Researcher: The surface this nanobody covers on plant ubiquitin-like protein 5 is mostly loops, with a little helix, and mixes aromatic side chains with charged ones.

The target sequence is: MIEVVLNDRLGKKVKVKCNEDDTIGDLKKLVAAQTGTRADKIRIQKWYNVYKDHITLKDYEIHDGMGLELYYN

The starting nanobody is: ELQLVESGGGLVQAGGSLTVSCAASGFTLSGRLMHWSRQAPGKERELVATIFAKGLLDYADTVKGRFTISRDNAKNTLYLQMNSLKPEDTAMYYCARQGDYNHDGEYWGQGTQVTVSG

Co-folded model of the target and the binder:
Amino acid sequence: MIEVVLNDRLGKKVKVKCNEDDTIGDLKKLVAAQTGTRADKIRIQKWYNVYKDHITLKDYEIHDGMGLELYYN
Amino acid sequence: ELQLVESGGGLVQAGGSLTVSCAASGFTLSGRLMHWSRQAPGKERELVATIFAKGLLDYADTVKGRFTISRDNAKNTLYLQMNSLKPEDTAMYYCARQGDYNHDGEYWGQGTQVTVSG
């Protein structure tokens, strides 16, 4: 169980507890539930690296406490 | 000190091939997510190719089928082989280590210029 911190363009932080074996798609569903948004409208990235839905947090080397960028499409 | 040093860039005619290299020091690049990014004049930096720790490869749509990322663990060196080059591939190419020792930021080199004429 890890916690990631997603920062949106307005400076709002969303803290999400998840498993490192979760996919980015799974993370988007958790974010959607917390924010009242749609998972298919969510983009998660770090700088120029836009994370793909089917790859796990572990494979992307996303660790506990890591800050990620949150965008809505 | 952690360093990434890119080399092998140059001038190439459209349709040609070129391989750029990235020598890593201060860490072992095997077992790490590594990637190539590029930045053309007047454009934002974009991800080009990724090699994951377990060997999965991923490519930007603009380079799929033309570029191949690889690494040589014995030489601690990352490669990007570029075939069927187009003028649009003209950019400064950077290798990078995904993630960081201090939980934020990436390490990347100074870049190597690739210029595609024609």

How do they meet?

Modeller: All structures and outcomes here are computed, so experiments might show something different. Numbering runs sequentially along each chain, with no antibody scheme.

Target Tyr48 is surrounded by the binder's His35, Ser37, Arg45, Leu47 and Glu106. Binder Leu33 and Phe52 rest against target Tyr60, while binder Arg32 and Asp58 form salt bridges with target Glu61 and Lys52, respectively. Each variant is compared with the template, the best design so far, and all mutations are in the binder.

Researcher: What comes of isoleucine in place of Arg32 in CDR1, with glutamate in place of Asp58 in CDR2?

Modeller: Predicted affinity is lower. Glu58 keeps the salt bridge to target Lys52, but uncharged Ile32 only grazes target Glu61. That lost charge pair is the likely cost, though neither mutation is tested alone.

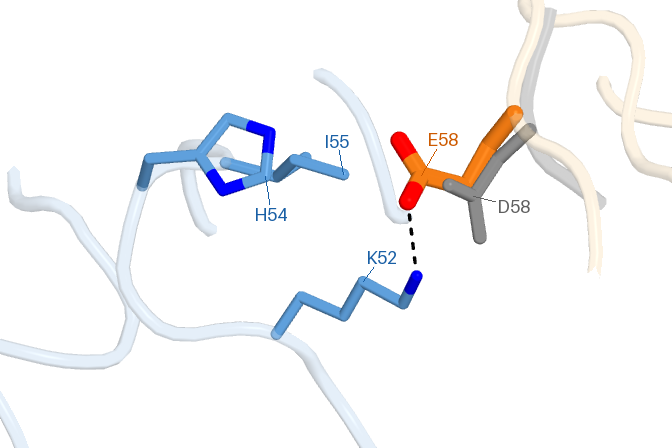
Glutamate (orange) in place of Asp58 (gray), with target Lys52, His54 and Ile55 in blue. The close-ups each come from a single predicted structure, whose polar contacts are dashed; the text counts only contacts that most of the models share.

Researcher: And histidine in place of Arg32, with tyrosine in place of Phe52 in CDR2?

Modeller: This ranks far worse, and has no reliable pose. Histidine is shorter than arginine and mostly neutral, while tyrosine's hydroxyl may fit poorly where Phe52 meets target Ile55, Asp59 and Tyr60.

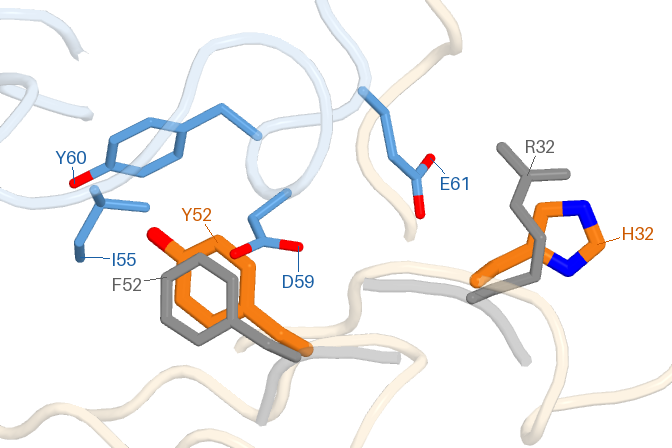
Tyrosine in place of Phe52 and histidine in place of Arg32, overlaid on the template's pose near target Tyr60 and Glu61.

Researcher: What about proline in place of Leu33 in CDR1, again with tyrosine in place of Phe52?

Modeller: The variant underperforms in silico. Leu33 makes a backbone hydrogen bond to target Glu61, which proline, lacking an amide hydrogen, might disrupt. The new pose is too uncertain to confirm that.

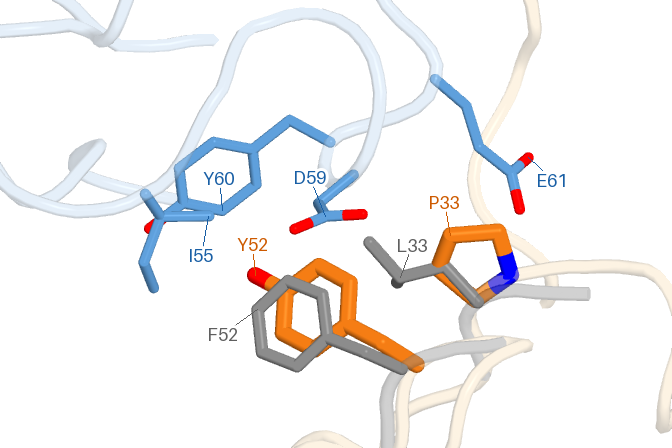
Proline in place of Leu33 and tyrosine in place of Phe52, overlaid on the template's pose near target Ile55, Tyr60 and Glu61.

Researcher: Histidine in place of Arg32, with tyrosine in place of Gln98 in CDR3?

Modeller: That is predicted to impair binding severely. The old side chains supply a salt bridge to target Glu61 and a hydrogen bond to target Tyr51. The new rings cannot be placed confidently, though tyrosine may be too bulky here.

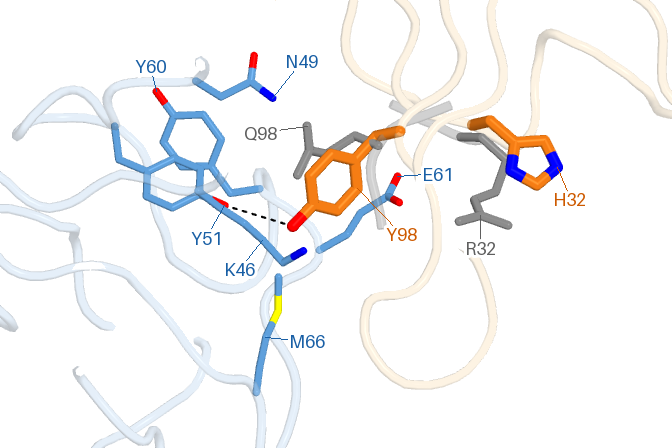
Tyrosine in place of Gln98 and histidine in place of Arg32, with target Tyr51, Glu61 and Met66.

Researcher: Within CDR3, how do leucine in place of Ala96 and threonine in place of Glu106 fare?

Modeller: They are computed to be unfavorable. Ala96 brushes target Tyr48, whereas Leu96 finds no stable partner. Thr106 gives up the hydrogen bond to that tyrosine and only skims target Trp47. Binder Trp108 gains packing against target Tyr48, but binder His35 and Ser37 lose theirs, suggesting a looser pocket around the ring.

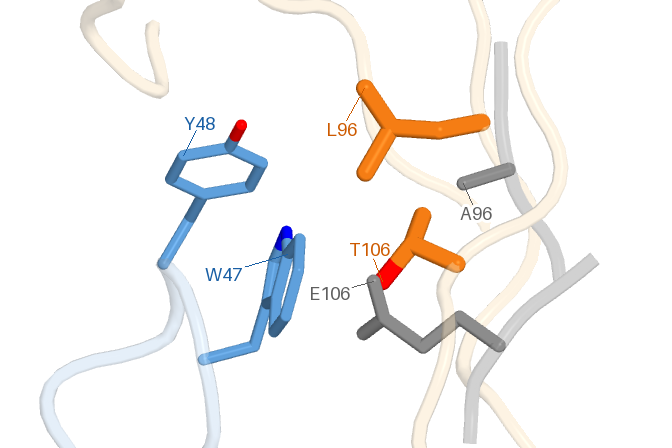
Threonine in place of Glu106 and leucine in place of Ala96, beside target Trp47 and Tyr48.

Researcher: Asparagine in place of Leu33, with proline in place of Asp58?

Modeller: Predicted affinity is much lower, and the pose is unresolved. Polar asparagine may pack less well on target Tyr60, and proline has no charge to offer target Lys52.

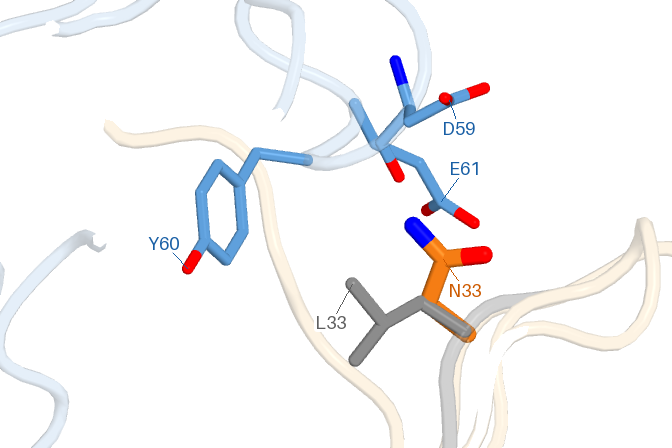
Asparagine in place of Leu33, superimposed on the template's pose beside target Asp59, Tyr60 and Glu61.

Researcher: And aspartate in place of Leu33, also with proline in place of Asp58?

Modeller: It too ranks far worse. No dependable pose emerges, but besides removing the acidic partner of target Lys52, it could push a negative charge toward target Glu61.

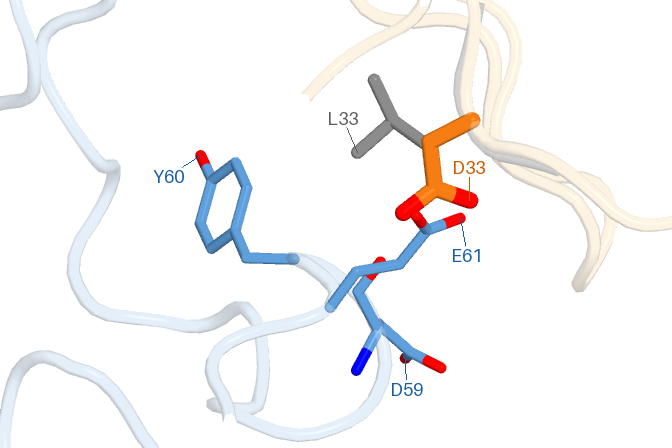
Aspartate in place of Leu33, superimposed on the template's pose beside target Asp59, Tyr60 and Glu61.

Researcher: What if aspartate in place of Leu33 comes with phenylalanine in place of Tyr59 in CDR2?

Modeller: The pair is computed to be strongly unfavorable, with uncertain geometry. Binder Asp58 is retained, and binder Tyr59 has only marginal contact with target Lys52, so suspicion falls on the acid at position 33.

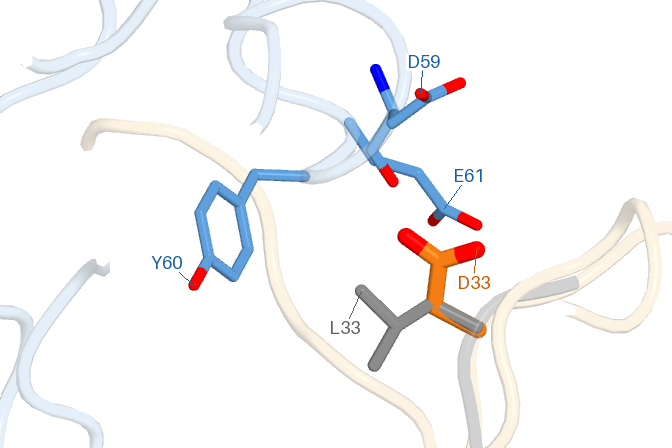
Aspartate in place of Leu33, laid onto the template's pose with target Asp59, Tyr60 and Glu61.

Researcher: Isoleucine in place of Leu33, with tryptophan in place of Ala96?

Modeller: This ranks worse. Ile33 still lies against target Tyr60 and Glu61 but loses the backbone hydrogen bond. Trp96 reaches target Tyr48 and Asn49, and the binder shifts, perhaps to accommodate it. New hydrogen bonds to target His54 and Lys52 apparently fail to offset the loss of binder Arg32's salt bridge and of the packing by binder His35 and Ser37.

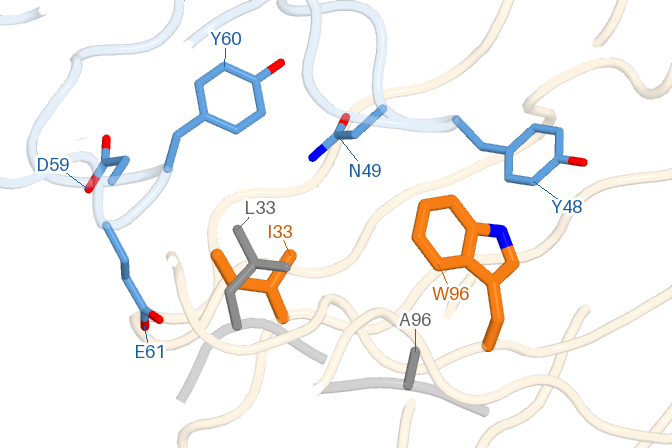
Isoleucine in place of Leu33 and tryptophan in place of Ala96, with target Tyr48, Asn49, Tyr60 and Glu61.

Researcher: How about tyrosine in place of Phe52 and glutamate in place of Asp58?

Modeller: They underperform badly in silico, leaving no trustworthy pose. Both look conservative, but Glu58 reaches target Lys52 in an earlier variant, which hints that the hydroxyl at binder position 52 is the greater problem.

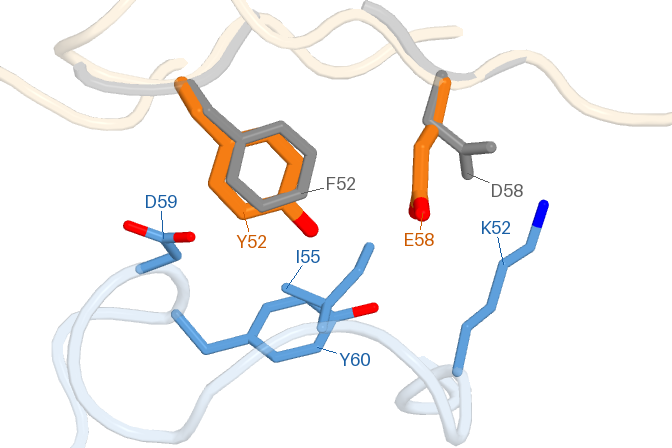
Tyrosine in place of Phe52 and glutamate in place of Asp58, overlaid on the template's pose near target Lys52, Ile55 and Tyr60.

Researcher: Tyrosine in place of Arg32, with histidine in place of Leu33?

Modeller: Predicted affinity is lower. The new contacts are unclear, but tyrosine cannot form arginine's salt bridge with target Glu61, and histidine is more polar than the leucine that covers target Tyr60.

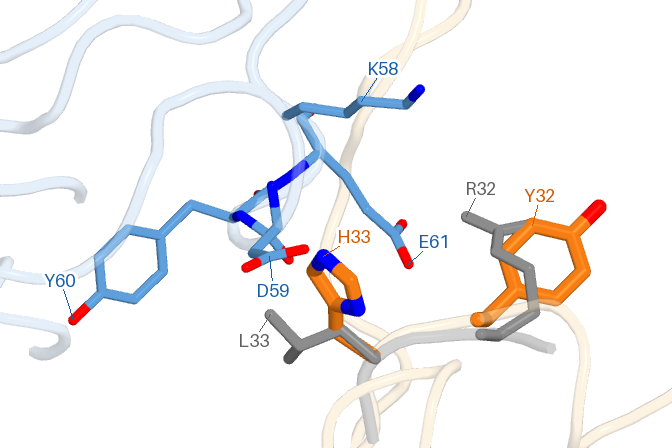
Tyrosine in place of Arg32 and histidine in place of Leu33, laid onto the template's pose near target Tyr60 and Glu61.

Researcher: Methionine in place of Phe52, with serine in place of Asp58?

Modeller: These are predicted to impair binding greatly. With no settled pose, I can only infer that the flat ring against target Ile55 and Tyr60, the charge facing target Lys52, or both are missed.

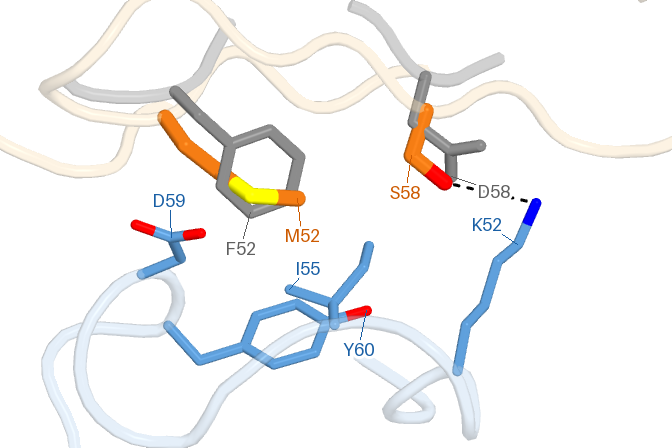
Methionine in place of Phe52 and serine in place of Asp58, with target Lys52, Ile55 and Tyr60.

Researcher: What follows from glycine in place of His35 in CDR1 and proline in place of Phe52?

Modeller: The variant ranks far worse and cannot be positioned reliably. Glycine removes a side chain that both touches and hydrogen-bonds to target Tyr48, while proline probably covers less of target Tyr60 than phenylalanine does.

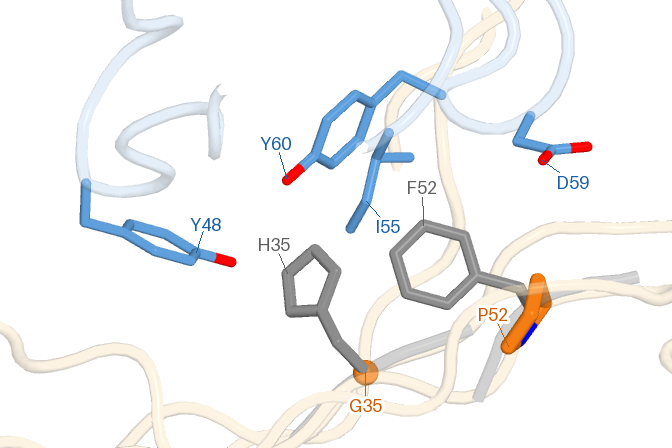
Glycine in place of His35 and proline in place of Phe52, overlaid on the template's pose near target Tyr48, Ile55 and Tyr60.

Researcher: Tyrosine in place of Leu33, with tyrosine in place of Glu106?

Modeller: This outperforms the template in silico, so both mutations carry forward. Tyr33 preserves leucine's packing and backbone hydrogen bond, and adds a hydrogen bond to target Asn49. Tyr106 trades the bond to target Tyr48 for packing against target Lys46 and Trp47, plus hydrogen bonds to that lysine's backbone and to target Asn49. Binder Gln98 also gains contacts with target Lys46 and the backbone of target Tyr60 and Glu61.

Tyrosine plausibly suits both sites because its ring packs while its hydroxyl reaches polar groups, but the two contributions cannot be separated.

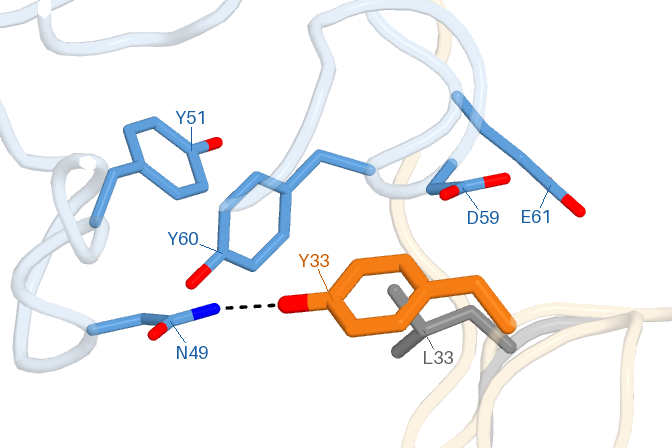
Tyrosine in place of Leu33, with target Asn49, Tyr60 and Glu61.

Researcher: On that template, what about aspartate in place of Phe52 and aspartate in place of Tyr106?

Modeller: Predicted affinity is far lower, and the pose is indeterminate. Small acids probably cannot reproduce Phe52's packing on target Ile55 and Tyr60, or Tyr106's on target Lys46 and Trp47.

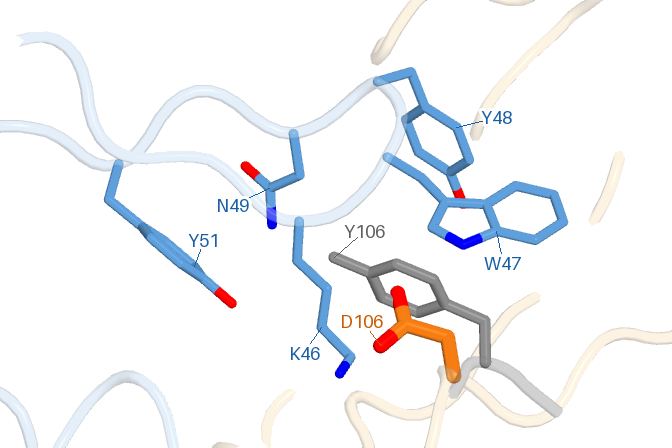
Aspartate in place of Tyr106, superimposed on the template's pose beside target Lys46, Trp47 and Asn49.

Researcher: Arginine in place of Tyr33, with glutamate in place of Asp104 in CDR3?

Modeller: That is computed to be highly unfavorable, with no clear binding mode. Asp104 hardly touches target Trp47 in the template, so losing Tyr33's ring and its bond to target Asn49 seems the likelier cause.

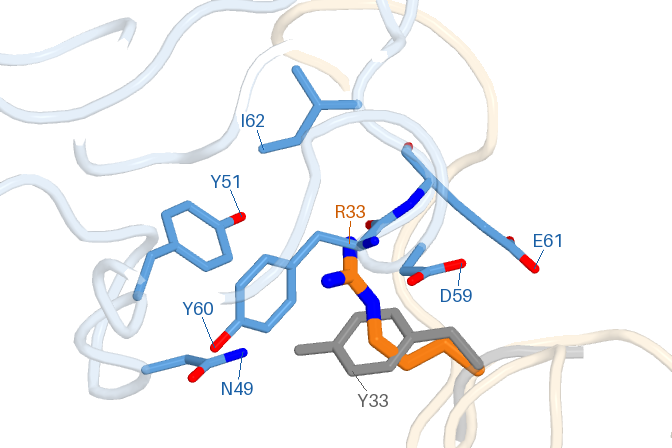
Arginine in place of Tyr33, laid onto the template's pose with target Asn49, Tyr60 and Glu61.

Researcher: Isoleucine in place of Phe52, with leucine in place of Gly105 in CDR3?

Modeller: The variant underperforms by a wide margin in silico, and its placement is doubtful. Branched isoleucine may not match the ring's fit on target Tyr60, and leucine could crowd the spot where glycine skims target Lys46 and Trp47.

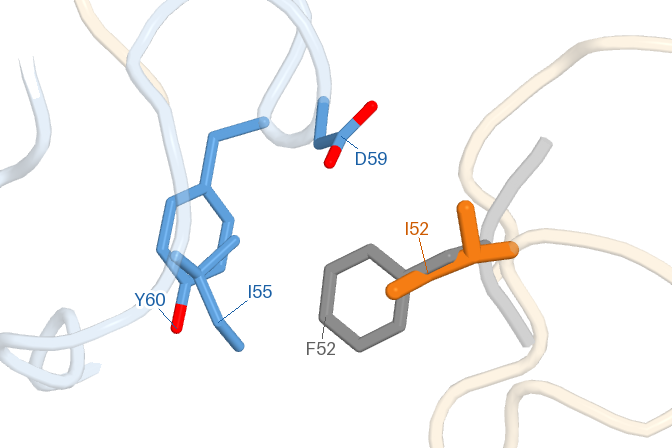
Isoleucine in place of Phe52, overlaid on the template's pose near target Ile55, Asp59 and Tyr60.

Researcher: Methionine in place of Asp58, with valine in place of Tyr101 in CDR3?

Modeller: It ranks much worse, without a credible pose. Tyr101 only brushes target Met66, so removing the salt bridge to target Lys52 is the more plausible explanation.

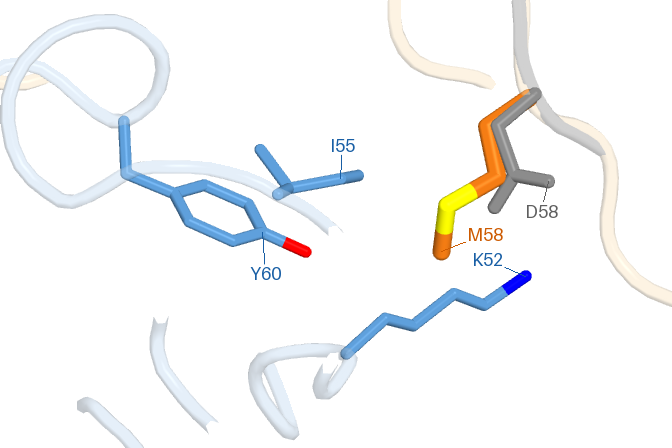
Methionine in place of Asp58, superimposed on the template's pose beside target Lys52, Ile55 and Tyr60.

Researcher: Alanine in place of Gln98, with proline in place of Tyr101?

Modeller: The pair is predicted to improve binding, and both mutations are kept. Ala98 rests against target Glu61, giving up glutamine's packing on target Lys46 and Met66 and its hydrogen bonds to target Tyr51 and the nearby backbone. Position 101 stays peripheral, now grazing target His63. Binder Arg45 gains packing on target Trp47, while binder Trp108 loses it on target Tyr48. These contacts do not explain the gain, though proline might stiffen CDR3 in a useful shape.

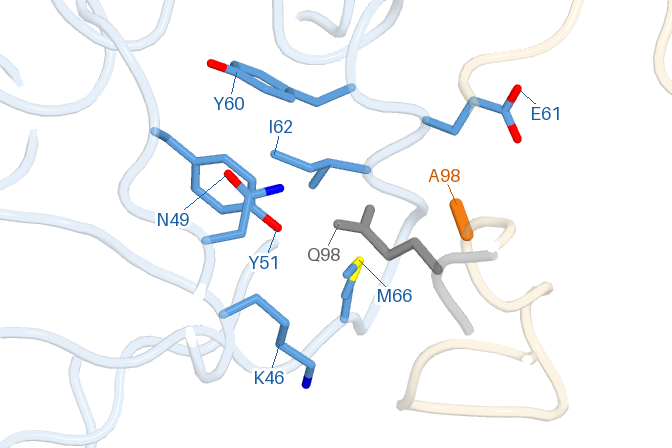
Alanine in place of Gln98, with target Lys46, Tyr51, Glu61 and Met66.

Researcher: Which design comes out best overall?

Modeller: The one carrying Tyr33, Ala98, Pro101 and Tyr106. It ranks far better than the start, and its predicted interface is moderately confident.

Its sequence is: ELQLVESGGGLVQAGGSLTVSCAASGFTLSGRYMHWSRQAPGKERELVATIFAKGLLDYADTVKGRFTISRDNAKNTLYLQMNSLKPEDTAMYYCARAGDPNHDGYYWGQGTQVTVSG

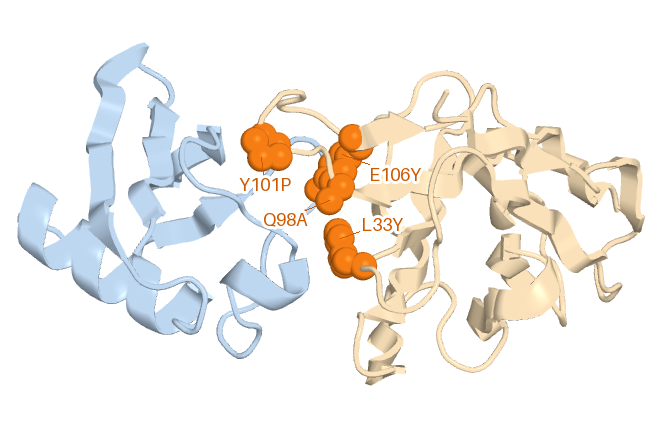
The whole final complex, with the target pale blue, the binder pale orange and side chains that differ from the start as orange spheres.

Researcher: So what does this target want from a binder?

Modeller: The predictions favor aromatic packing flanked by complementary charges. In the final model, binder Tyr33 and Phe52 cover target Tyr60, binder Tyr106 lies against target Lys46 and Tyr48, and both new tyrosines hydrogen-bond to target Asn49. Binder His35 and the framework's Ser37, Arg45, Leu47 and Trp108 enclose target Trp47 and Tyr48. Binder Arg32, Asp58 and Asp104 pair with target Glu61, Lys52 and Lys46, respectively. In CDR3, a small alanine at 98 is favored together with proline at 101.

The predictions argue against replacing binder Phe52, even with tyrosine, removing the charge at 32 or 58, putting proline or a charged or small polar residue at 33, or adding bulk at 96. Because every variant carries two mutations, these preferences for single positions remain inferences.